# Side-chain substitutions in a minibinder for a flagellar FlaF family protein

## The target and its site

The target is a flagellar FlaF family protein from Rhodospirillales; the sequence used here may be one domain of it. FlaF proteins are associated with the bacterial flagellum.

Target sequence: MAEADFDNLSSLEKDAFGLSRAAVLLDQARENDDAAALTNALNHNLEIWVAIRTFVSKEDNAVPADVRDNLLKLGQYVAEVTFKSAEGLSASDIASLVNINLQISEGLLEGAAS

The binder is a minibinder of 69 residues, and its first two helices face the target.

Starting design: SGNSEVIKKFLKRFIKYVKRNADKPEMRGEFISDMKLFEGFLERYSDDPELRELYEEVKKLREELEKRN

Predicted structure:
């Protein structure tokens, strides 16, 4: 029992903490005005959101449809901002990515605890 | 601020998660790396007493895990 619950929680928890790590990397790159770090953080964050899109696009009895739709919309926004970065990003764009990641991470962790 | 409260909730759960999995050597390296990153991030919130307490807790936990390596 605990082993099966732990394996499922570990997957959700790993995803949640990956989102939080990506948010911190974006925030630190912005605070440090480090363009190379920002590019790396943006690409890393996009990879996470592509993985989320792949996950929620499969048959999945655990993800409610409204949550799935929201995650797909957020992933599209993340992609749009990441590709916009070639033209430059505002501090508000970066703050939005950070907020999105932290909110979704919190939601995943709440789901793992129930 | 809204972000401050979310950061507090995240860190409390992260600390619990690390403690629950502290005996798994395959995860220890990532935990240490993440905790160092979060410590750096948290240094800017020195004026918030609750975030300061969480910073010290993360630092303690990281140091304990580093001793096991």
């Amino acid at each position: 029992m605990a082993e099966a619950d732990f394996d499922n929680l570990s997957s959700l928890e790993k995803d949640a903490f990956g989102l939080s790590r990506a948010a911190v990397l974006l925030d630190q790159a912005r605070e440090n005005d480090d363009a190379a770090a920002l590019t790396n953080a943006l690409n890393h964050n996009l990879e996470i959101w592509v993985a989320i899109r792949t996950f929620v696009s499969k048959e999945d009895n655990a993800v409610p449809a409204d949550v799935r739709d929201n995650l797909l919309k957020l992933g599209q926004y993340v992609a749009e901002v990441t590709f916009k970065s070639a033209e430059g990003l505002s501090a508000s764009d970066i703050a939005s990515l950070v907020n999105i990641n932290l909110q979704i991470s919190e939601g995943l962790l709440e789901g793992a605890a129930s | 601020s809204g972000n401050s409260e979310v950061i507090k909730k995240f860190l409390k759960r992260f600390i619990k998660y690390v403690k629950r999995n502290a005996d798994k050597p395959e995860m220890r390296g990532e935990f240490i790396s993440d905790m160092k990153l979060f410590e750096g991030f948290l240094e800017r919130y020195s004026d918030d007493p609750e975030l300061r307490e969480l910073y010290e807790e993360v630092k303690k936990l990281r140091e304990e895990l580093e001793k096991r390596n």

Every structure and every outcome below is computed by a model; none has been measured in the laboratory.

The site is built mainly from target helices. One presents E13, F17, R21, V24, D27, Q28 and E31, a strip that is greasy in the middle and charged along its edges. Another, late in the chain, adds L102, E106 and L109. In the starting design, binder helix 1 places V6 against L102, and F10, F14 and Y17 against F17. Its K9 pairs with E106, while R13 and R20 pair with E13. From binder helix 2, D34 pairs with R21, L37, F38 and F41 cover the region around V24, and R44 pairs with E31.

## R13I

The substitution R13I exchanges a long, positively charged side chain on binder helix 1 for a branched hydrophobic one. The variant is predicted to bind more weakly than the starting design. R13 forms a salt bridge with target E13, and its side chain hydrogen-bonds to the backbone of L109 while resting against that residue. The model does not place I13 with confidence, so its new contacts cannot be read. An uncharged isoleucine cannot form the salt bridge, which may account for the loss in this pose. The starting design remains the best so far.

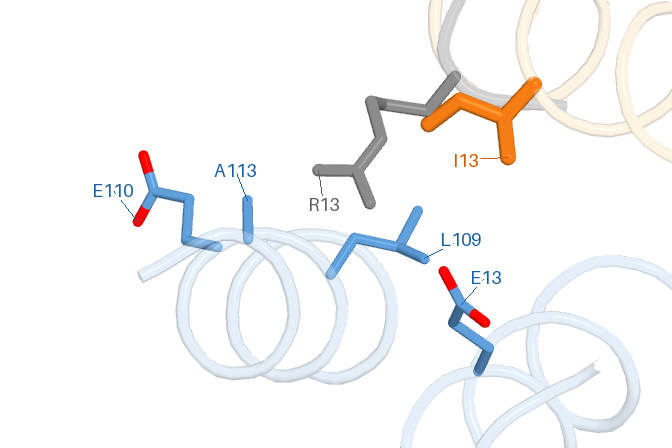
Close-up of R13I, with the old side chain in gray, the new one in orange, and target residues E13, L109, E110 and A113 in blue. Here and below, any dashes link polar atoms that lie close in one sampled model; the discussion ignores those that don't recur across predictions.

## R13K

At the same position, R13K keeps the positive charge but changes the group that carries it. This variant also comes out behind the starting design in the prediction. Arginine's contacts with target E13 and L109 are those just described; the position of K13 is uncertain in the model. Since lysine could in principle still pair with an acidic residue, charge alone does not explain the result, and the contacts offer no further answer. The starting design stands.

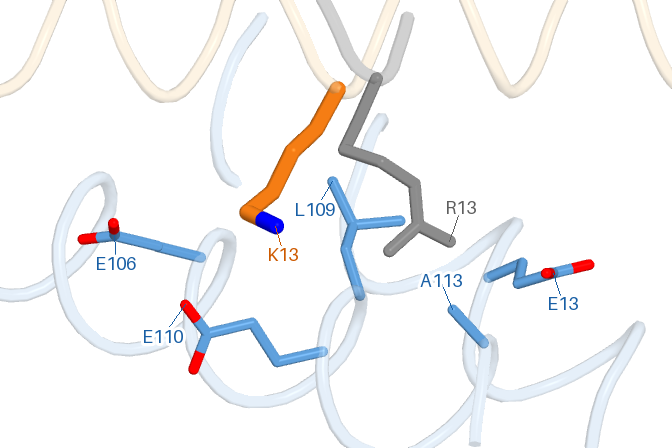
Close-up of R13K near target residues E13, E106, L109, E110 and A113.

## K24L

K24L replaces a lysine in the loop between binder helices 1 and 2 with leucine. The prediction puts the variant level with the starting design. K24 lies against target F6, whereas L24 holds no lasting contact with the target. Elsewhere, binder V6 gains a contact with E106. The lysine's contact with F6 probably contributes little, since losing it changes so little. With no gain to carry forward, the starting design is kept.

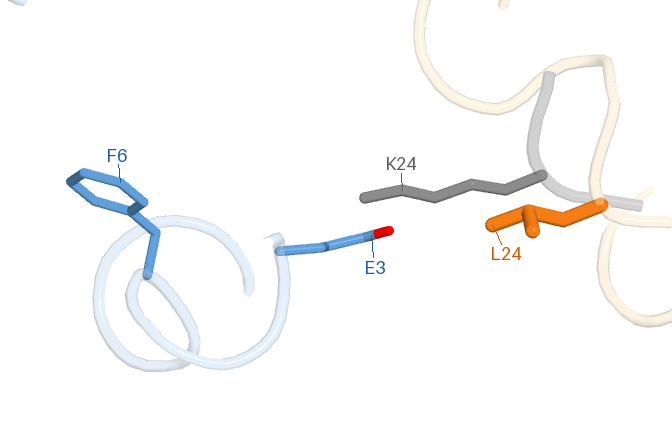
Close-up of K24L near target residues E3 and F6.

## E30V/S33E

Two substitutions on binder helix 2 arrive together: E30V removes a negative charge, and S33E introduces one. The variant is predicted to improve binding by a large margin and becomes the best design so far.

Neither E30 nor S33 steadily touches the target beforehand. Afterwards V30 still does not, but E33 forms a salt bridge with target R21. The whole pose also shifts. Binder F10 leaves F17 and settles against L102 and S105, and V6 reaches Q103. Some pairings are given up: K9 loses its salt bridge with E106, and R13 loses its own with E13. The new attraction between E33 and R21 is a plausible contributor, but with two substitutions and a moved pose, the gain cannot be assigned to either one.

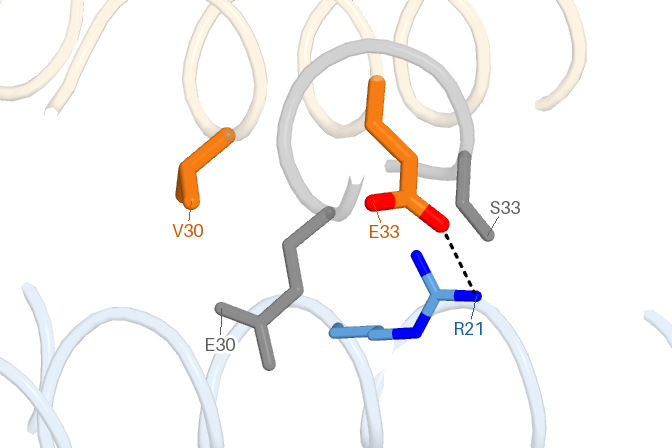
Close-up of E30V/S33E near target residue R21.

## F10K

F10K puts a charged lysine in place of an aromatic residue on binder helix 1. The variant is expected to be a far weaker binder than the best design so far. In the shifted pose, F10 sits among target residues S20, L102, S105 and E106. The model gives no reliable position for K10. The likely cost is the loss of a large hydrophobic surface beside L102, which a possible attraction to E106 evidently does not repay. The E30V/S33E design is retained.

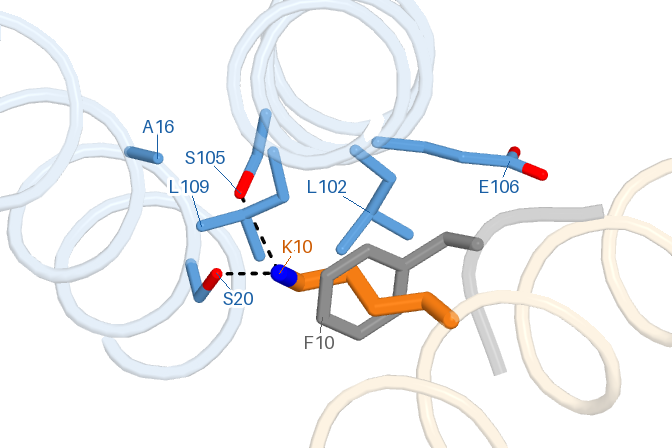
Close-up of F10K near target residues A16, S20, L102, S105, E106 and L109.

## R44E

R44E reverses the charge near the far end of binder helix 2. It is predicted to impair binding severely. R44 forms salt bridges with two acidic target residues, D27 and E31, and also lies against E31. E44 is not confidently placed, but a negative side chain in this acidic neighborhood would be expected to meet repulsion instead of attraction. The E30V/S33E design is still the one to build on.

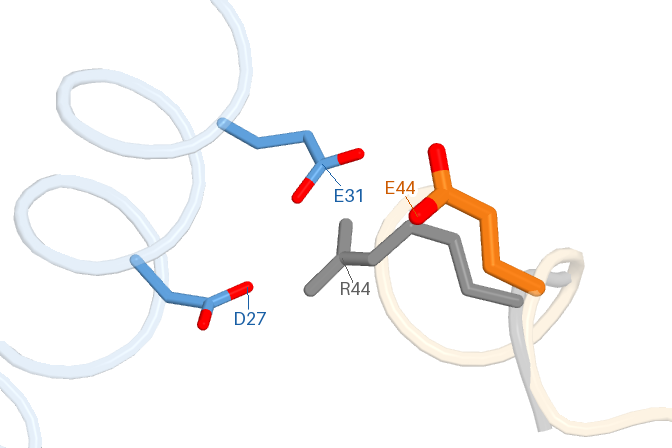
Close-up of R44E, laid onto the earlier design's pose, near target residues D27 and E31.

## D34E

D34E keeps the negative charge on binder helix 2 and lengthens the side chain. The variant comes out ahead in the prediction, by a clear but not dramatic step, and becomes the best design so far.

D34 forms a salt bridge with target R21. E34 gives that up and lies against F17 instead. Around it, binder F14 gains L109, and Y17 gains A112 and A113, while R20 loses A113 and M27 loses F17. The longer side chain may be what allows the contact with F17, though the neighboring changes could matter as much.

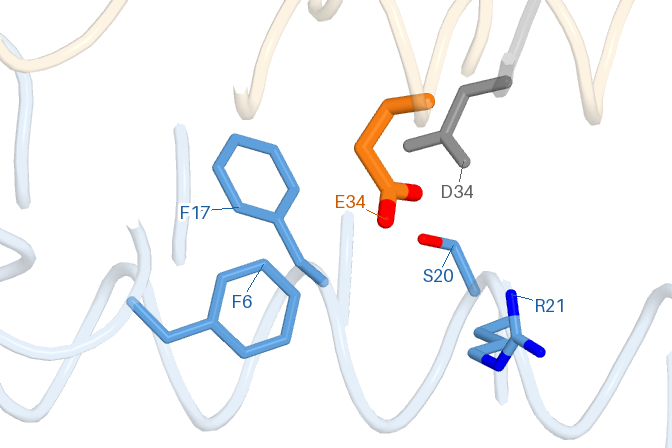
Close-up of D34E near target residues F6, F17, S20 and R21.

## K9E/F10H

This variant combines two neighboring substitutions on binder helix 1: K9E reverses a charge, and F10H replaces phenylalanine with the smaller, more polar histidine. Together they are predicted to bind much more weakly than the best design so far. K9 lies against target E106, and F10 occupies its place among S20, L102, S105 and E106. Neither new side chain is placed with confidence. A glutamate near E106 invites repulsion, and histidine is less hydrophobic than phenylalanine, so either could be at fault; the pair does not say which. The D34E design is kept.

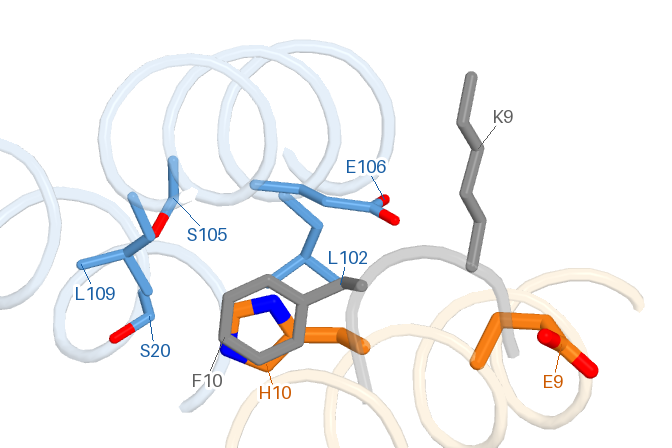
Close-up of K9E/F10H near target residues S20, L102, S105, E106 and L109.

## R13D

R13D turns a positive side chain on binder helix 1 into a negative one. The variant falls far behind the best design so far in the prediction. Since the pose shifted, R13 has had new partners: it forms salt bridges with target E106 and E110 and rests against both, as well as against L109. D13 still touches E106 but now brings like charge close to both glutamates. Repulsion is the natural inference, and a new contact between binder M27 and target E13 does not make up for it. The D34E design remains in place.

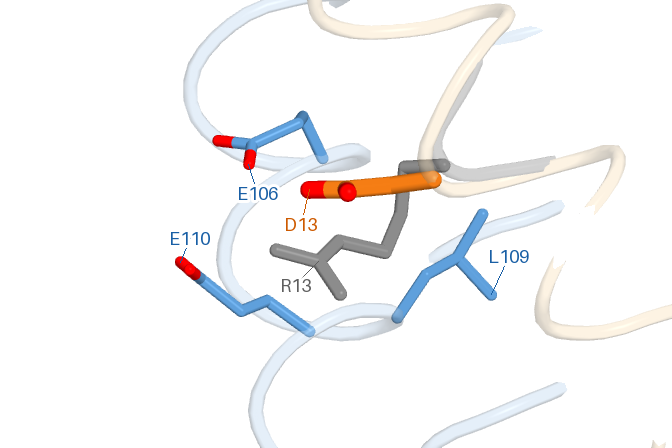
Close-up of R13D near target residues E106, L109 and E110.

## F14Q

F14Q exchanges an aromatic side chain on binder helix 1 for a polar, uncharged one. Binding is predicted to be much weaker. F14 lies against two hydrophobic target residues, F17 and L109. No trustworthy position emerges for Q14, but glutamine is a poor hydrophobic partner for such a surface, which probably explains the drop. The best design so far is unchanged.

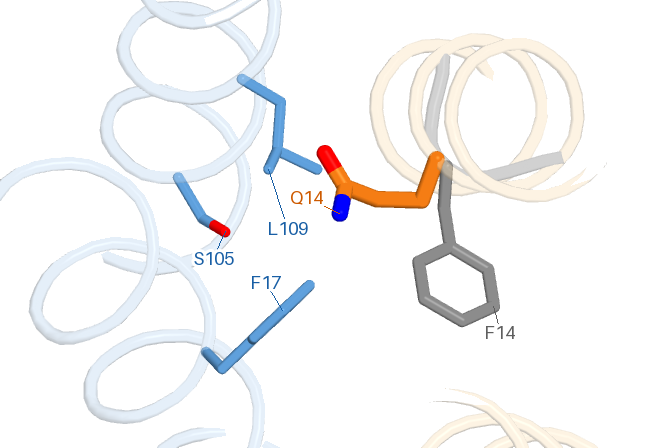
Close-up of F14Q, laid onto the earlier design's pose, near target residues F17, S105 and L109.

## L37E

L37E places a negative charge where binder helix 2 has a leucine. The variant is expected to bind far more weakly. L37 covers target V24 and the side of R21; E37 loses V24 and keeps only a marginal contact with R21. Other contacts rearrange: binder R44 gains Q28 but loses its salt bridge with D27, Y45 gains a hydrogen bond to D27, and V6 loses Q103. Losing hydrophobic cover over V24 is the likely cost, and the opposite charge of R21 does not rescue it. The D34E design is carried on.

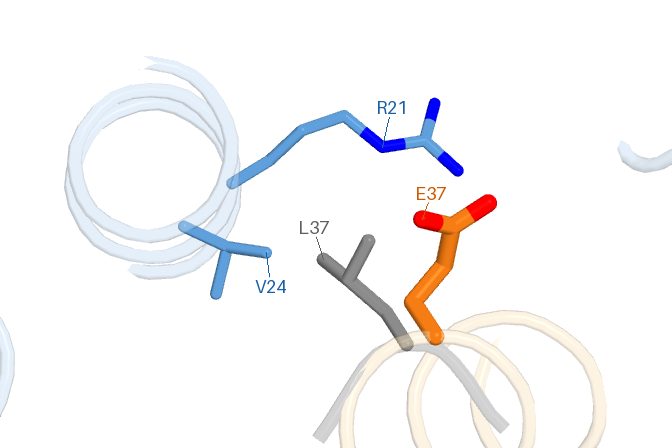
Close-up of L37E near target residues R21 and V24.

## V6L/V30H

V6L makes a small hydrophobic residue on binder helix 1 slightly larger, while V30H puts a polar ring on helix 2. The combined variant is predicted to be much the weaker binder. Yet L6 keeps all of V6's target contacts, with N99, L102 and Q103. V30, which now lies against D5, F6, L9 and F17, gives way to an H30 that loses only D5. So modest a change in contacts does not explain so large a drop, and the two substitutions are not separated. The D34E design holds its place.

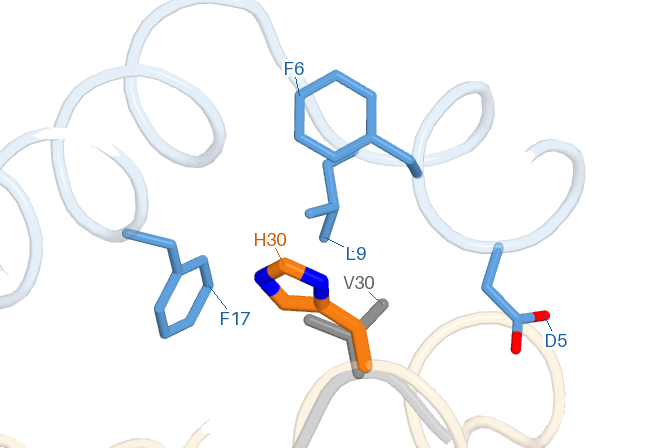
Close-up of V30H, from the V6L/V30H variant, near target residues D5, F6, L9 and F17.

## L37Q

L37Q brings a polar but uncharged side chain to the position where glutamate appeared earlier. It, too, is predicted to impair binding, though less severely than L37E. Q37 keeps the contact with target R21 and loses the one with V24. Both polar replacements lose V24, which suggests that this position favors a hydrophobic side chain, with a negative charge adding to the penalty. The best design so far does not change.

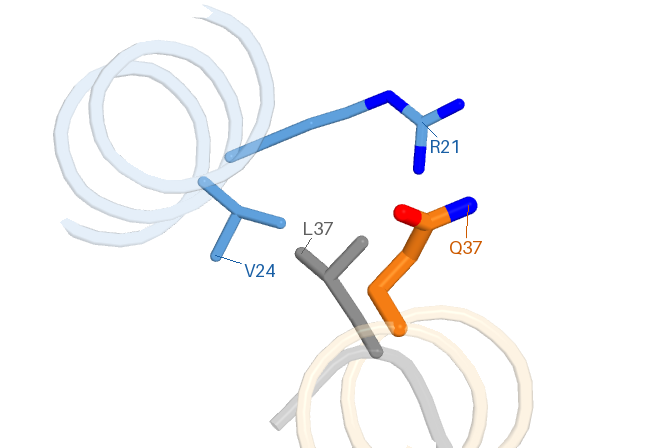
Close-up of L37Q near target residues R21 and V24.

## E34H

E34H replaces the glutamate introduced on binder helix 2 with an aromatic, polar histidine. The variant is predicted to bind more tightly, again by a clear step, and becomes the best design so far. E34 touches only target F17. H34 keeps that contact, adds S20 and R21, and forms a hydrogen bond to S20. Nearby, binder F38 gains L102. An aromatic ring that can also hydrogen-bond plausibly suits a spot where F17 and S20 lie side by side.

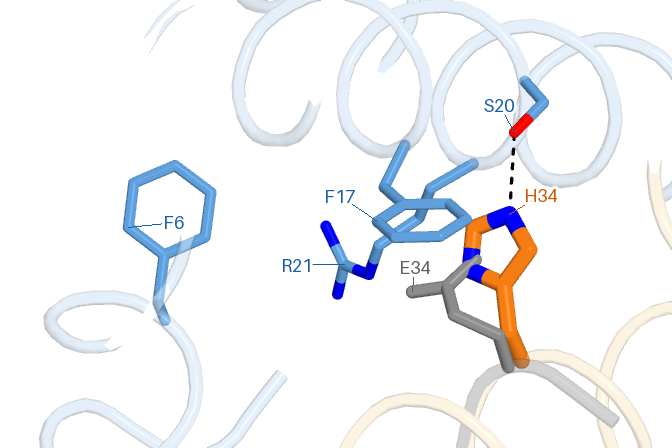
Close-up of E34H near target residues F6, F17, S20 and R21.

## R13A/A22I

Here R13A trims a long charged side chain on binder helix 1 to a methyl group, and A22I enlarges a residue in the following loop. The variant is predicted to bind about as well as the best design so far. A13 loses the salt bridges with target E106 and E110 and the contact with L109, though it still touches both glutamates. Neither A22 nor I22 holds a steady target contact. Binder F10 gains L109, and Y17 loses A113. The salt bridges may be worth little here, unless the second substitution offsets their loss. The E34H design is kept.

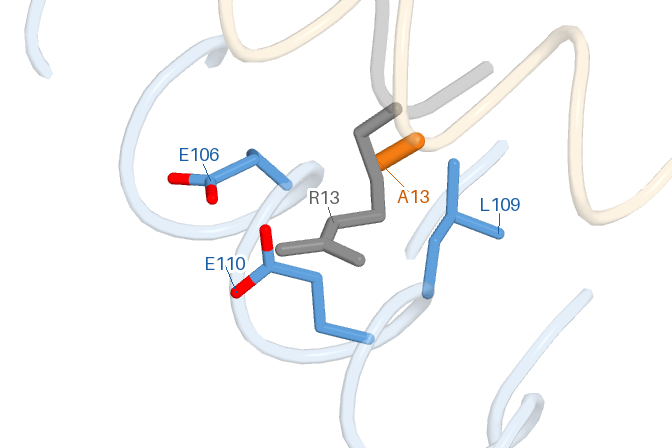
Close-up of R13A, from the R13A/A22I variant, near target residues E106, L109 and E110.

## V6T/F38L

V6T swaps a hydrophobic residue on binder helix 1 for a similarly sized, more polar one, and F38L replaces an aromatic residue on helix 2 with a smaller aliphatic one. The prediction shows no real change. That is surprising from the contacts: T6 keeps L102 but loses N99 and Q103, and L38 retains only a faint touch on V24, having lost S20 and L102. Other losses are Y17 with A113, V30 with L9, and R44's salt bridge with E31. The contacts do not explain why so little changes. The E34H design stays the reference.

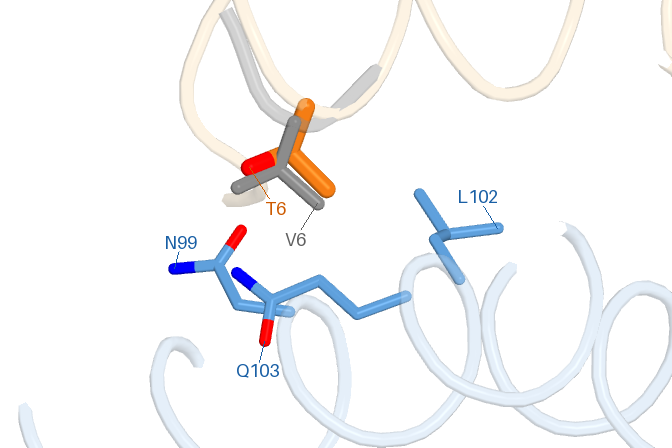
Close-up of V6T, from the V6T/F38L variant, near target residues N99, L102 and Q103.

## R13A

R13A now appears alone. The variant again comes out level with the best design so far. A13 gives up both salt bridges and the contact with target L109, keeping only E106 and E110 within touch. Binder K9 also loses E106, and Y17 loses A113. In this pose, then, arginine's charge seems dispensable. That need not contradict the weaker prediction for R13I, which was made in the starting pose, where R13 had different partners. The E34H design remains the best so far.

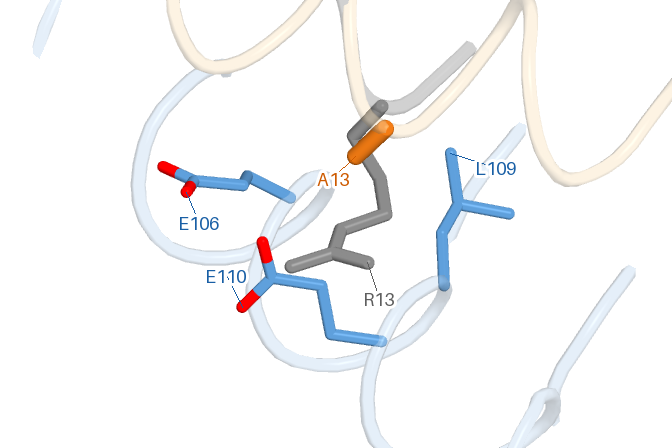
Close-up of R13A near target residues E106, L109 and E110.

## R13Y/Y17A

R13Y brings an aromatic ring to binder helix 1, and Y17A removes one a turn further along. Together they are predicted to weaken binding greatly. Y13 keeps contact with target E106, L109 and E110 but cannot form salt bridges with the glutamates. Y17 hydrogen-bonds to E13 and touches E13, F17, L109, A112 and A113; A17 keeps only F17. A new salt bridge between binder R20 and E13 does not compensate. The stripped-down position 17 is a likely source of the loss, but tyrosine at 13 is not ruled out. The E34H design is not displaced.

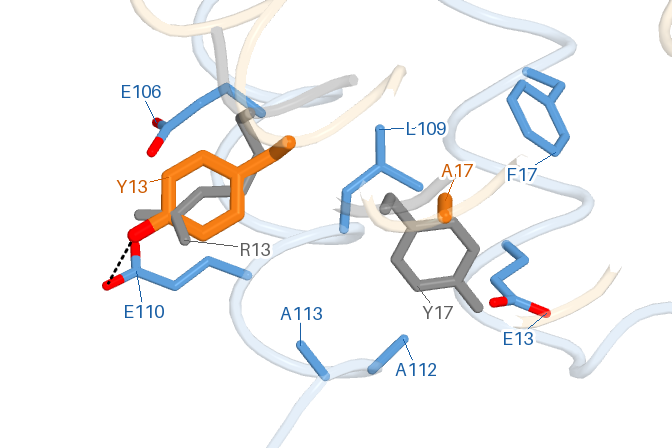
Close-up of R13Y/Y17A near target residues E13, F17, E106, L109, E110, A112 and A113.

## The best design overall

The best design overall is the one reached with E34H. It differs from the start at three positions, as E30V/S33E/D34H, and is predicted to be a far stronger binder than the starting design.

Final design: SGNSEVIKKFLKRFIKYVKRNADKPEMRGVFIEHMKLFEGFLERYSDDPELRELYEEVKKLREELEKRN

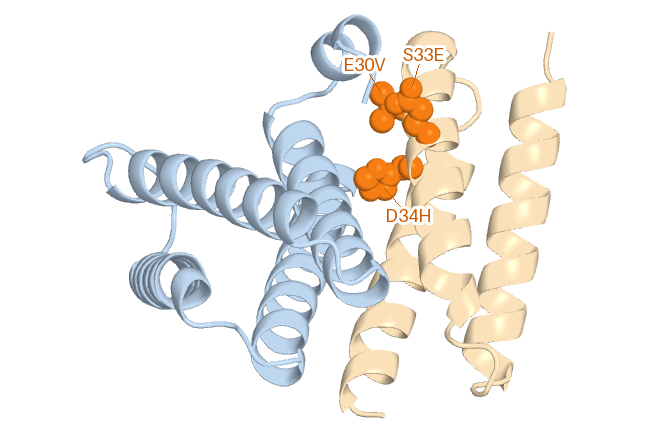
The whole final complex, with the target in pale blue, the binder in pale orange, and the changed side chains V30, E33 and H34 as orange spheres.

## What this target wants from a binder

The predictions favor a hydrophobic core on binder helix 1. Position 10 calls for a large aromatic side chain against L102, and position 14 for one against F17 and L109; lysine at 10 and glutamine at 14 both cost heavily. Tyrosine at 17 is probably valuable too, though its removal was seen only alongside R13Y.

On helix 2, position 37 favors a hydrophobic residue over V24; glutamine is worse and glutamate much worse. Position 34 favors a side chain that reaches F17, and histidine, which also bonds to S20, does best of the three seen there. Valine at 30 and glutamate at 33 came as a pair, so their separate worth is unknown.

Charge matters most where the target is acidic. Position 44 favors a positive side chain facing D27 and E31. At 13, in the final pose, alanine serves as well as arginine, but aspartate beside E106 and E110 is to be avoided. Glutamate at 9, near E106, is suspect, though it was seen only with F10H. Positions 6 and 38 look more forgiving, as V6T/F38L changes little, but that rests on a single combined variant.